The site on the toxin YhaV posed a mixed chemical problem: a helical surface of alanines and larger nonpolar residues, bordered by arginines and by loops near both ends of the chain. A binder had to cover the nonpolar surface while accommodating the charges around it. Every structure and outcome described here was computed, and none was measured.

The target sequence: MTDASPFAERNGWKLYRARAFRQSVDPLTEDVARLAAADPDGYRAHPKTKLLARIRSLIVEEIPRDPNAPVYALGNTLGPTHRHWRRAKFLQRFRLFFRFDSASRIIVYAWVNDETTLRKAGARSDPYAVFVRRLDDGDPPDDWDELLTDARSTEASGLSDR

The starting minibinder, 70 residues long: MKEVLKFLLKDVVLLGGKKTLDFVLEEVVKAQMSEEEFKKFFEKNSKEFSKEQKEKVLKRAKEYFKKIKK

Predicted starting complex, target first:
């Protein structure tokens, strides 16, 4: 029963991705790879390239500086039973949700919205509404131990043939 | 073309899965980079990767280059 390693480490934090996060980001990485290969001189200006660059900066650089920073706190935004979730705001209408555990120095990036679920208060497609519904469905798991198991399994299967 | 490959390794492969990595490896081969040249290039451009993620990338690359030789 070998635990999968994090995908990266920064500032003493071990960085993991939940299945829901990979599902939202993997298609973006595929699109950006194709854009860069097809347009070597212009790909950096493309909105998808900029989106991926911001996500990378958030998860590898910014959040690991202090995942407990007040700017990420949600309070009761997801309801009183989900106060342990954090989120980073970026590019005006995007939200990236994560949790962390200070004792183990682990951060799990759980989900990020896309262009079909942009921030729009009151809308069913609003990222806060969508994320609450995902938590109710158990994907990503709300419980820390289940979330960490999901993330470790996800990292173990990411690039493996078997 | 070197700048595109650096971007792909540093920013895209780090966050991507197997499908994205395979696409990038095809671009490496199109650029006529050998497996050994790729290893050196990847080492310079993978500081953000965990040790095990680097090993997974290099393992997949070895498999990819073997398939081409056949």
């Amino acid at each position: 029963m070998t635990d999968a390693s994090p995908f990266a480490e920064r500032n003493g934090w071990k960085l993991y991705r939940a299945r829901a996060f990979r599902q939202s980001v993997d298609p973006l990485t595929e699109d950006v790879a194709r854009l860069a290969a097809a347009d070597p001189d212009g790909y950096r200006a493309h909105p998808k390239t900029k989106l991926l660059a911001r996500i990378r900066s958030l998860i590898v650089e910014e959040i690991p500086r202090d995942p407990n920073a007040p700017v990420y706190a949600l309070g009761n935004t997801l309801g009183p039973t989900h106060r342990h979730w954090r989120r980073a705001k970026f590019l005006q209408r995007f939200r990236l949700f994560f949790r962390f555990d200070s004792a183990s120095r682990i951060i799990v990036y759980a989900w990020v919205n896309d262009e079909t679920t942009l921030r729009k208060a009151g809308a069913r497609s609003d990222p806060y509404a969508v994320f609450v519904r995902r938590l109710d469905d158990g994907d990503p798991p709300d419980d820390w131990d289940e979330l960490l198991t999901d993330a470790r399994s996800t990292e173990a299967s990411g690039l493996s043939d078997r | 073309m070197k700048e595109v490959l650096k971007f792909l390794l540093k920013d895209v492969v780090l966050l991507g899965g197997k499908k994205t990595l395979d696409f990038v490896l095809e671009e490496v081969v199109k650029a006529q980079m050998s497996e050994e040249e790729f290893k050196k290039f990847f080492e310079k451009n993978s500081k953000e990767f965990s040790k095990e993620q680097k090993e997974k990338v290099l393992k997949r690359a070895k498999e990819y280059f073997k398939k081409i030789k056949k």

The binder's first two helices lay against the target's helical surface, while its fourth reached the loops. Each variant was built on, and compared with, the best design so far, called the baseline.

## Positions 12 and 56

Changing valine 12 to leucine and lysine 56 to glutamate brought a large decline in predicted binding. Binder Val12 had rested against target Thr29 and Ala33, while Lys56 had touched target Leu159 and hydrogen-bonded to the Glu155 backbone. The variant could not be placed reliably. Crowding by leucine or the charge reversal might have been responsible.

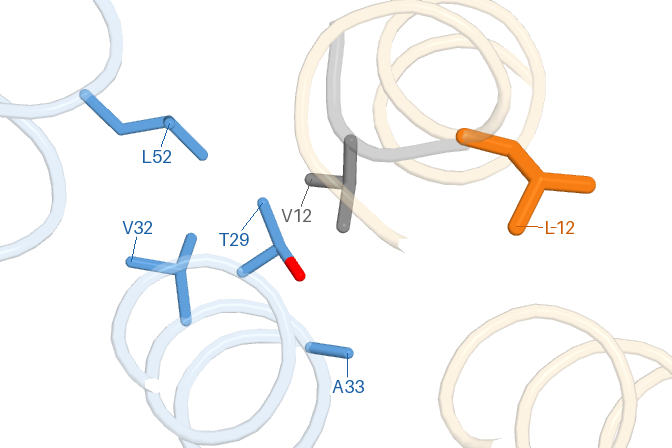
Valine 12 to leucine, overlaid on the baseline pose, with the old side chain gray, the new one orange, and target Thr29, Val32, Ala33 and Leu52 blue. In every panel, a dashed line is a polar contact in that particular model; the text follows the consensus of the predictions, so the two can differ.

## Positions 12 and 19

The variant with valine 12 to lysine and lysine 19 to phenylalanine was predicted to bind far more weakly than the baseline. No dependable pose emerged. It plausibly suffered from burying a charge against target Thr29 and Ala33, though it also removed the binder lysine beside target Glu30.

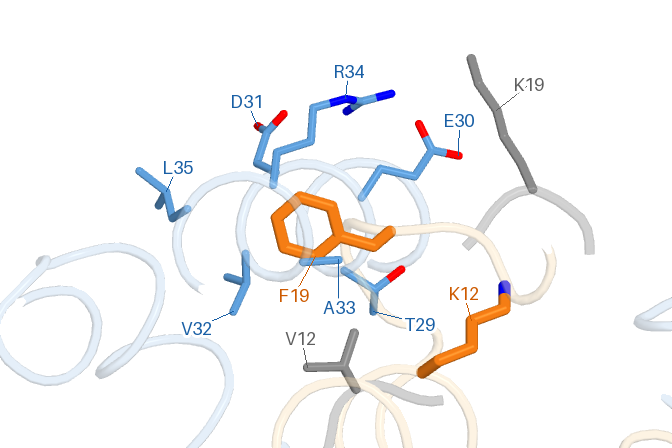
Valine 12 to lysine and lysine 19 to phenylalanine, overlaid on the baseline pose near target Thr29, Glu30 and Ala33.

## Position 3

The binder's glutamate 3 was changed to lysine, with no net effect on modelled binding. Glutamate had only grazed target Tyr43 and Arg44, and lysine grazed Tyr43 alone. The position was probably too peripheral for charge to matter.

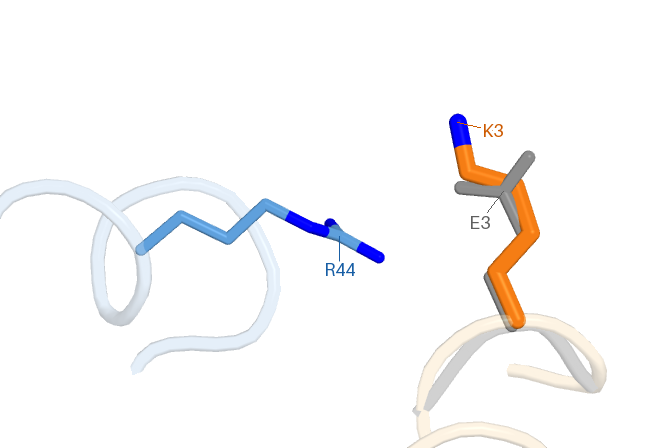
Glutamate 3 to lysine, with target Arg44.

## Positions 56 and 60

Introducing lysine 56 to glutamate with arginine 60 to lysine lowered predicted binding. Binder Arg60 had lacked a steady partner, and the variant's placement was uncertain. Glutamate could not donate lysine's hydrogen bond to the target Glu155 backbone and might have been repelled there. The decline was milder than when Glu56 accompanied Leu12, suggesting that leucine had done its own damage.

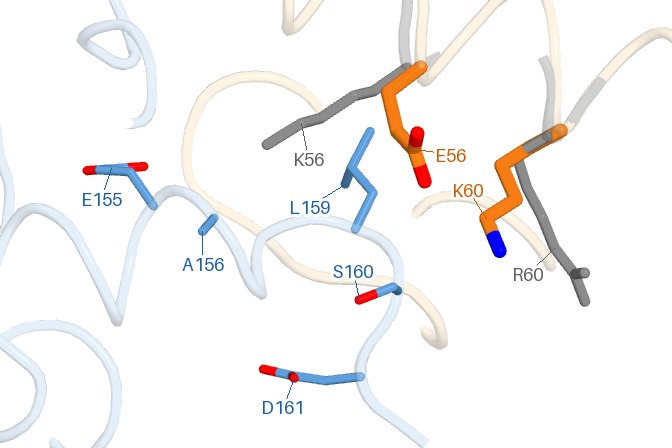
Lysine 56 to glutamate and arginine 60 to lysine, near target Glu155, Leu159 and Asp161.

## Positions 18 and 52

Set against the baseline, the variant with lysine 18 to phenylalanine and glutamate 52 to lysine was predicted to bind about equally. Binder residue 18 moved its contact from target Leu159 to Gly158. Residue 52 still touched target Ser5 but lost its hydrogen bonds, and binder Val12 left target Ala33. Those contacts seemed dispensable, unless the substitutions offset each other.

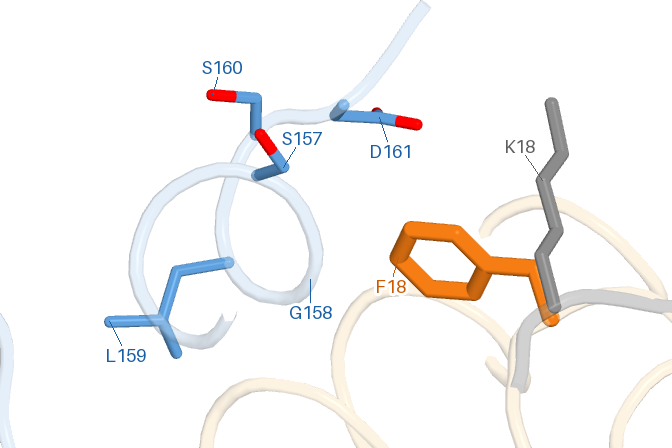
Lysine 18 to phenylalanine, near target Gly158 and Leu159.

## Positions 21 and 23

The substitutions were leucine 21 to aspartate and phenylalanine 23 to tyrosine, and severe impairment of computed binding followed. Binder Leu21 had leaned on target Leu159, and Phe23 had covered target Ala33, Arg34 and Ala37. No trustworthy complex remained. Added polarity probably suited these nonpolar contacts poorly, but neither substitution could be blamed individually.

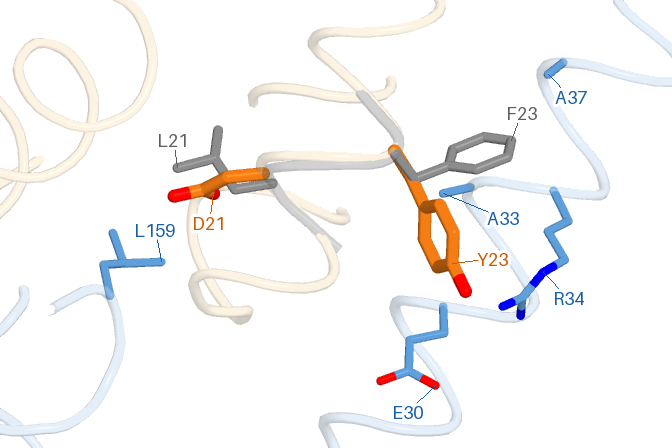
Leucine 21 to aspartate and phenylalanine 23 to tyrosine, overlaid on the baseline pose near target Ala33, Arg34, Ala37 and Leu159.

## Position 23

Changing phenylalanine 23 to asparagine produced a steep fall in predicted binding. The pose became unreliable. Target Ala33 and Ala37, with the hydrocarbon stem of Arg34, offered a surface suited to a flat ring, and a small amide presumably could not cover it.

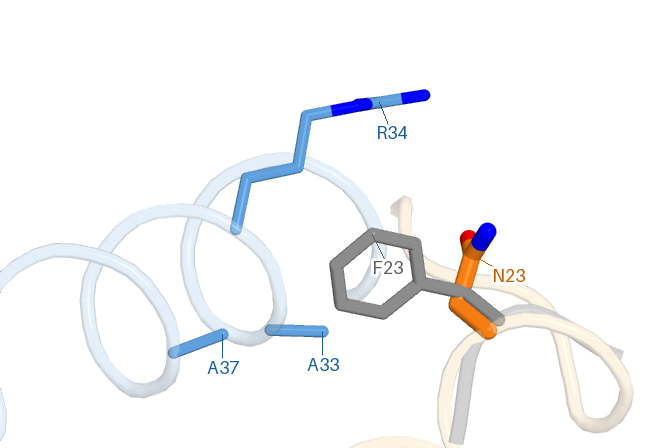
Phenylalanine 23 to asparagine, overlaid on the baseline pose beside target Ala33, Arg34 and Ala37.

## Position 18

The lysine 18 to glutamate variant was modelled as a binder equivalent to the baseline. Glutamate kept the contact with target Leu159, added a hydrogen bond between their backbones and reached Ser160, while binder Val12 lost target Ala33. Position 18 appeared indifferent to the sign of its charge.

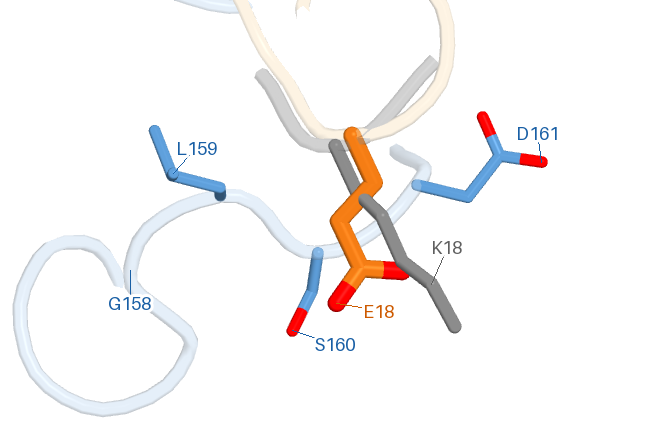
Lysine 18 to glutamate, beside target Gly158, Leu159, Ser160 and Asp161.

## Positions 56 and 63

The binder received lysine 56 to histidine and glutamate 63 to lysine, and expected binding stayed level. Histidine retained target Leu159 but lost the hydrogen bond to Glu155, and residue 63 had no steady partner either way. Binder Val12 and Lys18 lost target Ala33 and Leu159, respectively. The earlier trouble with Glu56 therefore looked more like unwelcome negative charge than a missing hydrogen bond.

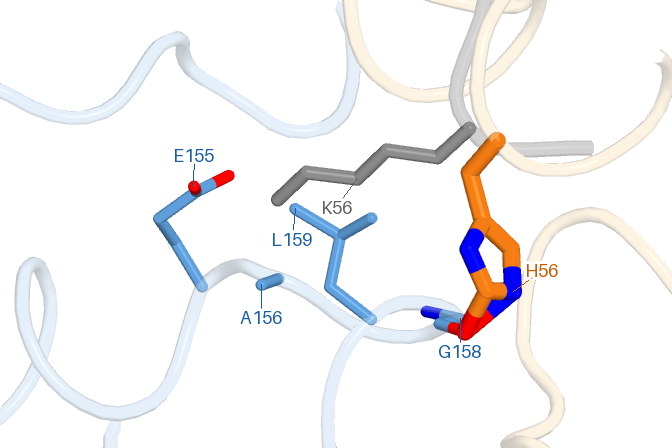
Lysine 56 to histidine, near target Glu155 and Leu159.

## Position 17

Introducing glycine 17 to alanine gave a large drop in predicted binding. This glycine, in the loop between the binder's first two helices, had only brushed target Arg22, Asp26 and Leu159, yet the variant found no convincing pose. The turn may have required backbone angles that favor glycine, or lacked room for a methyl group.

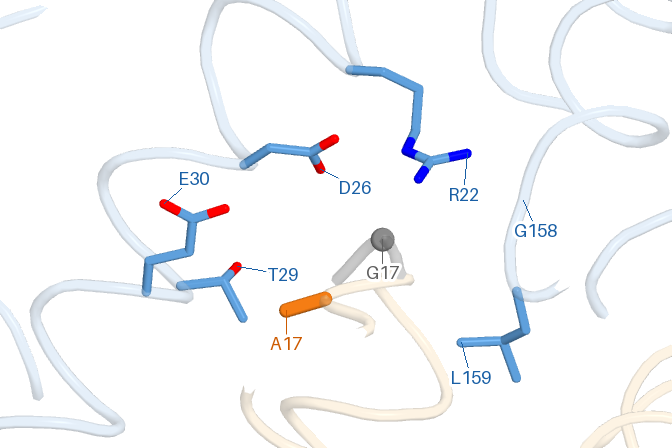
Glycine 17 to alanine, near target Arg22, Asp26 and Leu159.

## Positions 14 and 60

The variant with leucine 14 to glutamate and arginine 60 to histidine was computed to be a much weaker binder than the baseline. Binder Leu14 had hydrogen-bonded to target Arg17 through its backbone, which glutamate could also do, so that contact explained little. With the new pose unresolved, an unfavorable charge near target Phe7 and Val60 remained only a possibility.

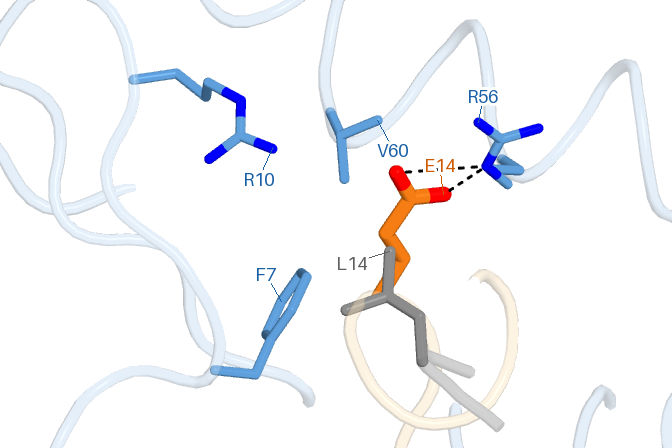
Leucine 14 to glutamate, among target Phe7, Arg10, Arg56 and Val60.

## Positions 14 and 53

The binder was changed by leucine 14 to isoleucine and glutamine 53 to methionine, and predicted binding was enhanced. Ile14 kept the backbone bond to target Arg17, while Met53, in the fourth helix, touched target Leu159 as well as glutamine's old partner, Phe7. Binder Val12 exchanged target Ala33 for Leu52, and binder Ser50 and Arg60 gained hydrogen bonds to the target backbone at Phe7 and Leu159, respectively. Methionine plausibly bridged the nonpolar side chains, though its contribution was not isolated. Both substitutions entered the baseline.

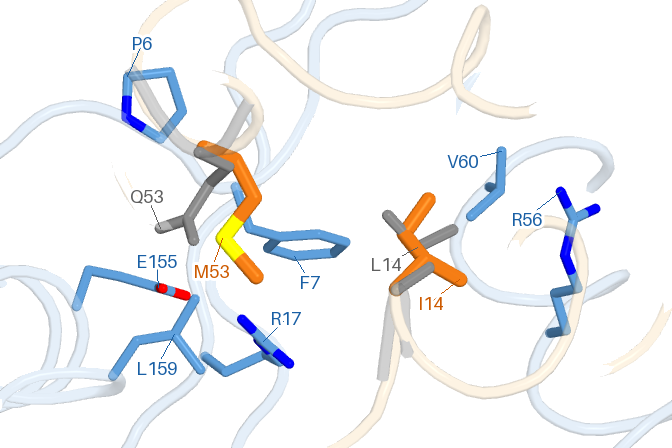
Leucine 14 to isoleucine and glutamine 53 to methionine, with target Phe7, Arg17, Arg56 and Leu159.

## Position 8

Changing leucine 8 to valine brought a sharp decline in modelled binding. Leucine had reached from the binder's first helix to target Ala33, and the variant had no reliable placement. Valine, shorter and less comfortable in a helix, probably left that contact unfilled.

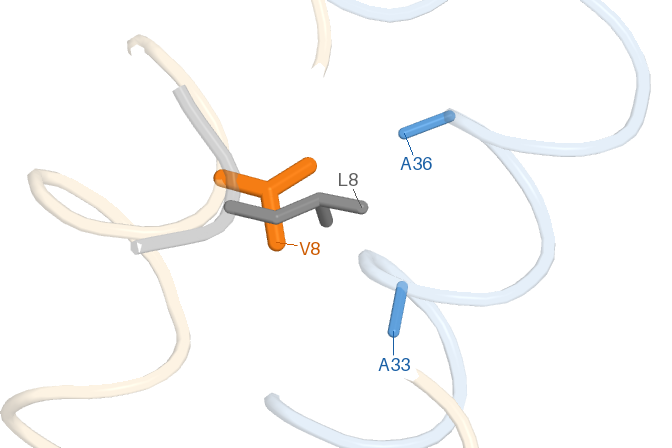
Leucine 8 to valine, opposite target Ala33 and Ala36.

## Position 27

The glutamate 27 to glutamine variant was predicted to bind more strongly than the baseline, and replaced it. Both side chains lay against target Ala37, and binder Gly16 lost its backbone bond to target Arg22, so the contacts did not explain the gain. A neutral amide may have been easier to shield from water beside alanine.

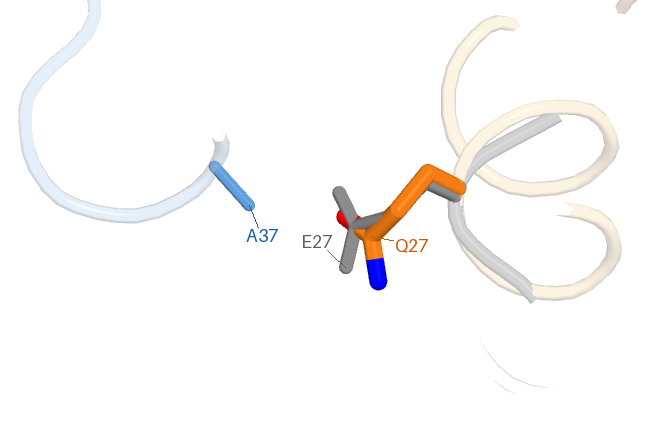
Glutamate 27 to glutamine, beside target Ala37.

## Position 52

The substitution was glutamate 52 to arginine, and no net change in predicted binding followed. Either residue touched target Ser5. Binder Lys18 traded a hydrogen bond to the target Ser160 backbone for a salt bridge with Asp161, and binder Glu63 no longer sat near that aspartate. These shifts apparently balanced, and the baseline kept glutamate.

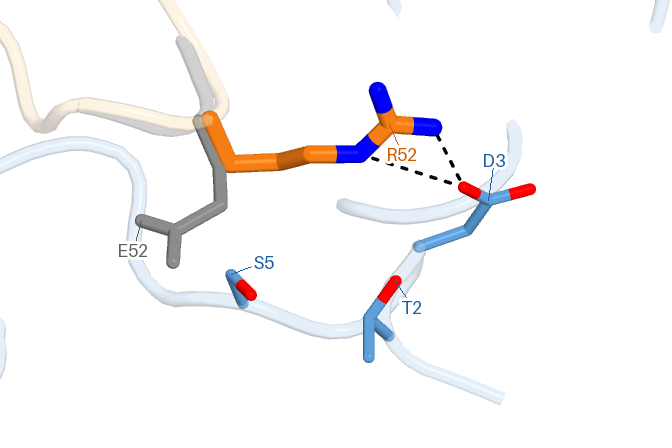
Glutamate 52 to arginine, near target Thr2, Asp3 and Ser5.

## Position 48

Introducing glutamate 48 to aspartate improved predicted binding, and the substitution was kept. In this binder loop, both acids formed salt bridges with target Arg10 and Arg56 and touched Val60. The shorter aspartate no longer lay close to target Glu61, which probably relieved repulsion. Binder Lys18 meanwhile lost its hydrogen bond to the target Ser160 backbone.

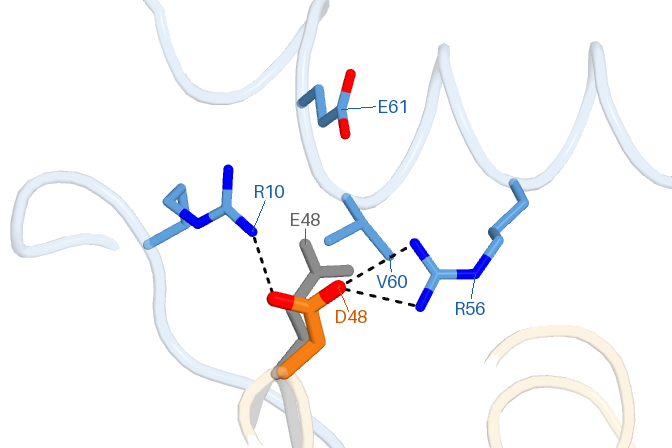
Glutamate 48 to aspartate, among target Arg10, Arg56, Val60 and Glu61.

## The resulting design

The best design carried Ile14, Gln27, Asp48 and Met53, and was predicted to bind far better than the start.

Its sequence: MKEVLKFLLKDVVILGGKKTLDFVLEQVVKAQMSEEEFKKFFEKNSKDFSKEMKEKVLKRAKEYFKKIKK

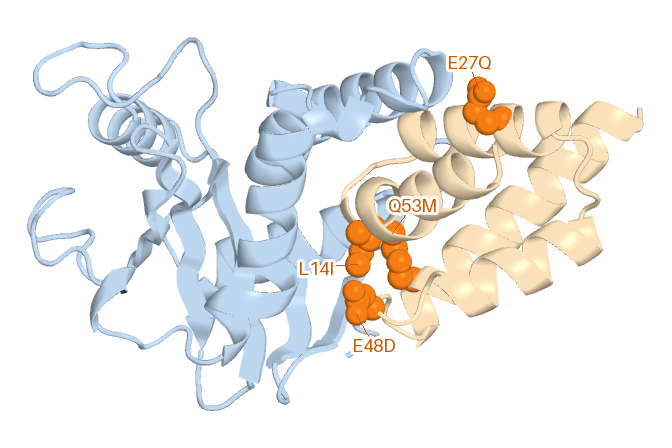
The final complex, with the target pale blue, the binder pale orange and the substituted side chains as orange spheres.

The predictions favored a nonpolar binder face against the target's helices: leucine's reach at 8, compact valine at 12 and an aromatic ring at 23, with glycine at the turn at 17. Binder Val4, Phe7 and Leu15, and the Asp11 salt bridge to target Arg56, also formed the interface but were never varied. Around this face, the predictions preferred a neutral amide at 27, a short acid at 48 and, as a pair, isoleucine at 14 with methionine at 53. Positions 3, 18 and 52 accepted either charge.

The predictions argued against shrinking binder residues 8 or 23 and against replacing Gly17. Less certainly, because the evidence came from paired substitutions, they also disfavored bulk or charge at 12 and acids at 14, 21 and 56.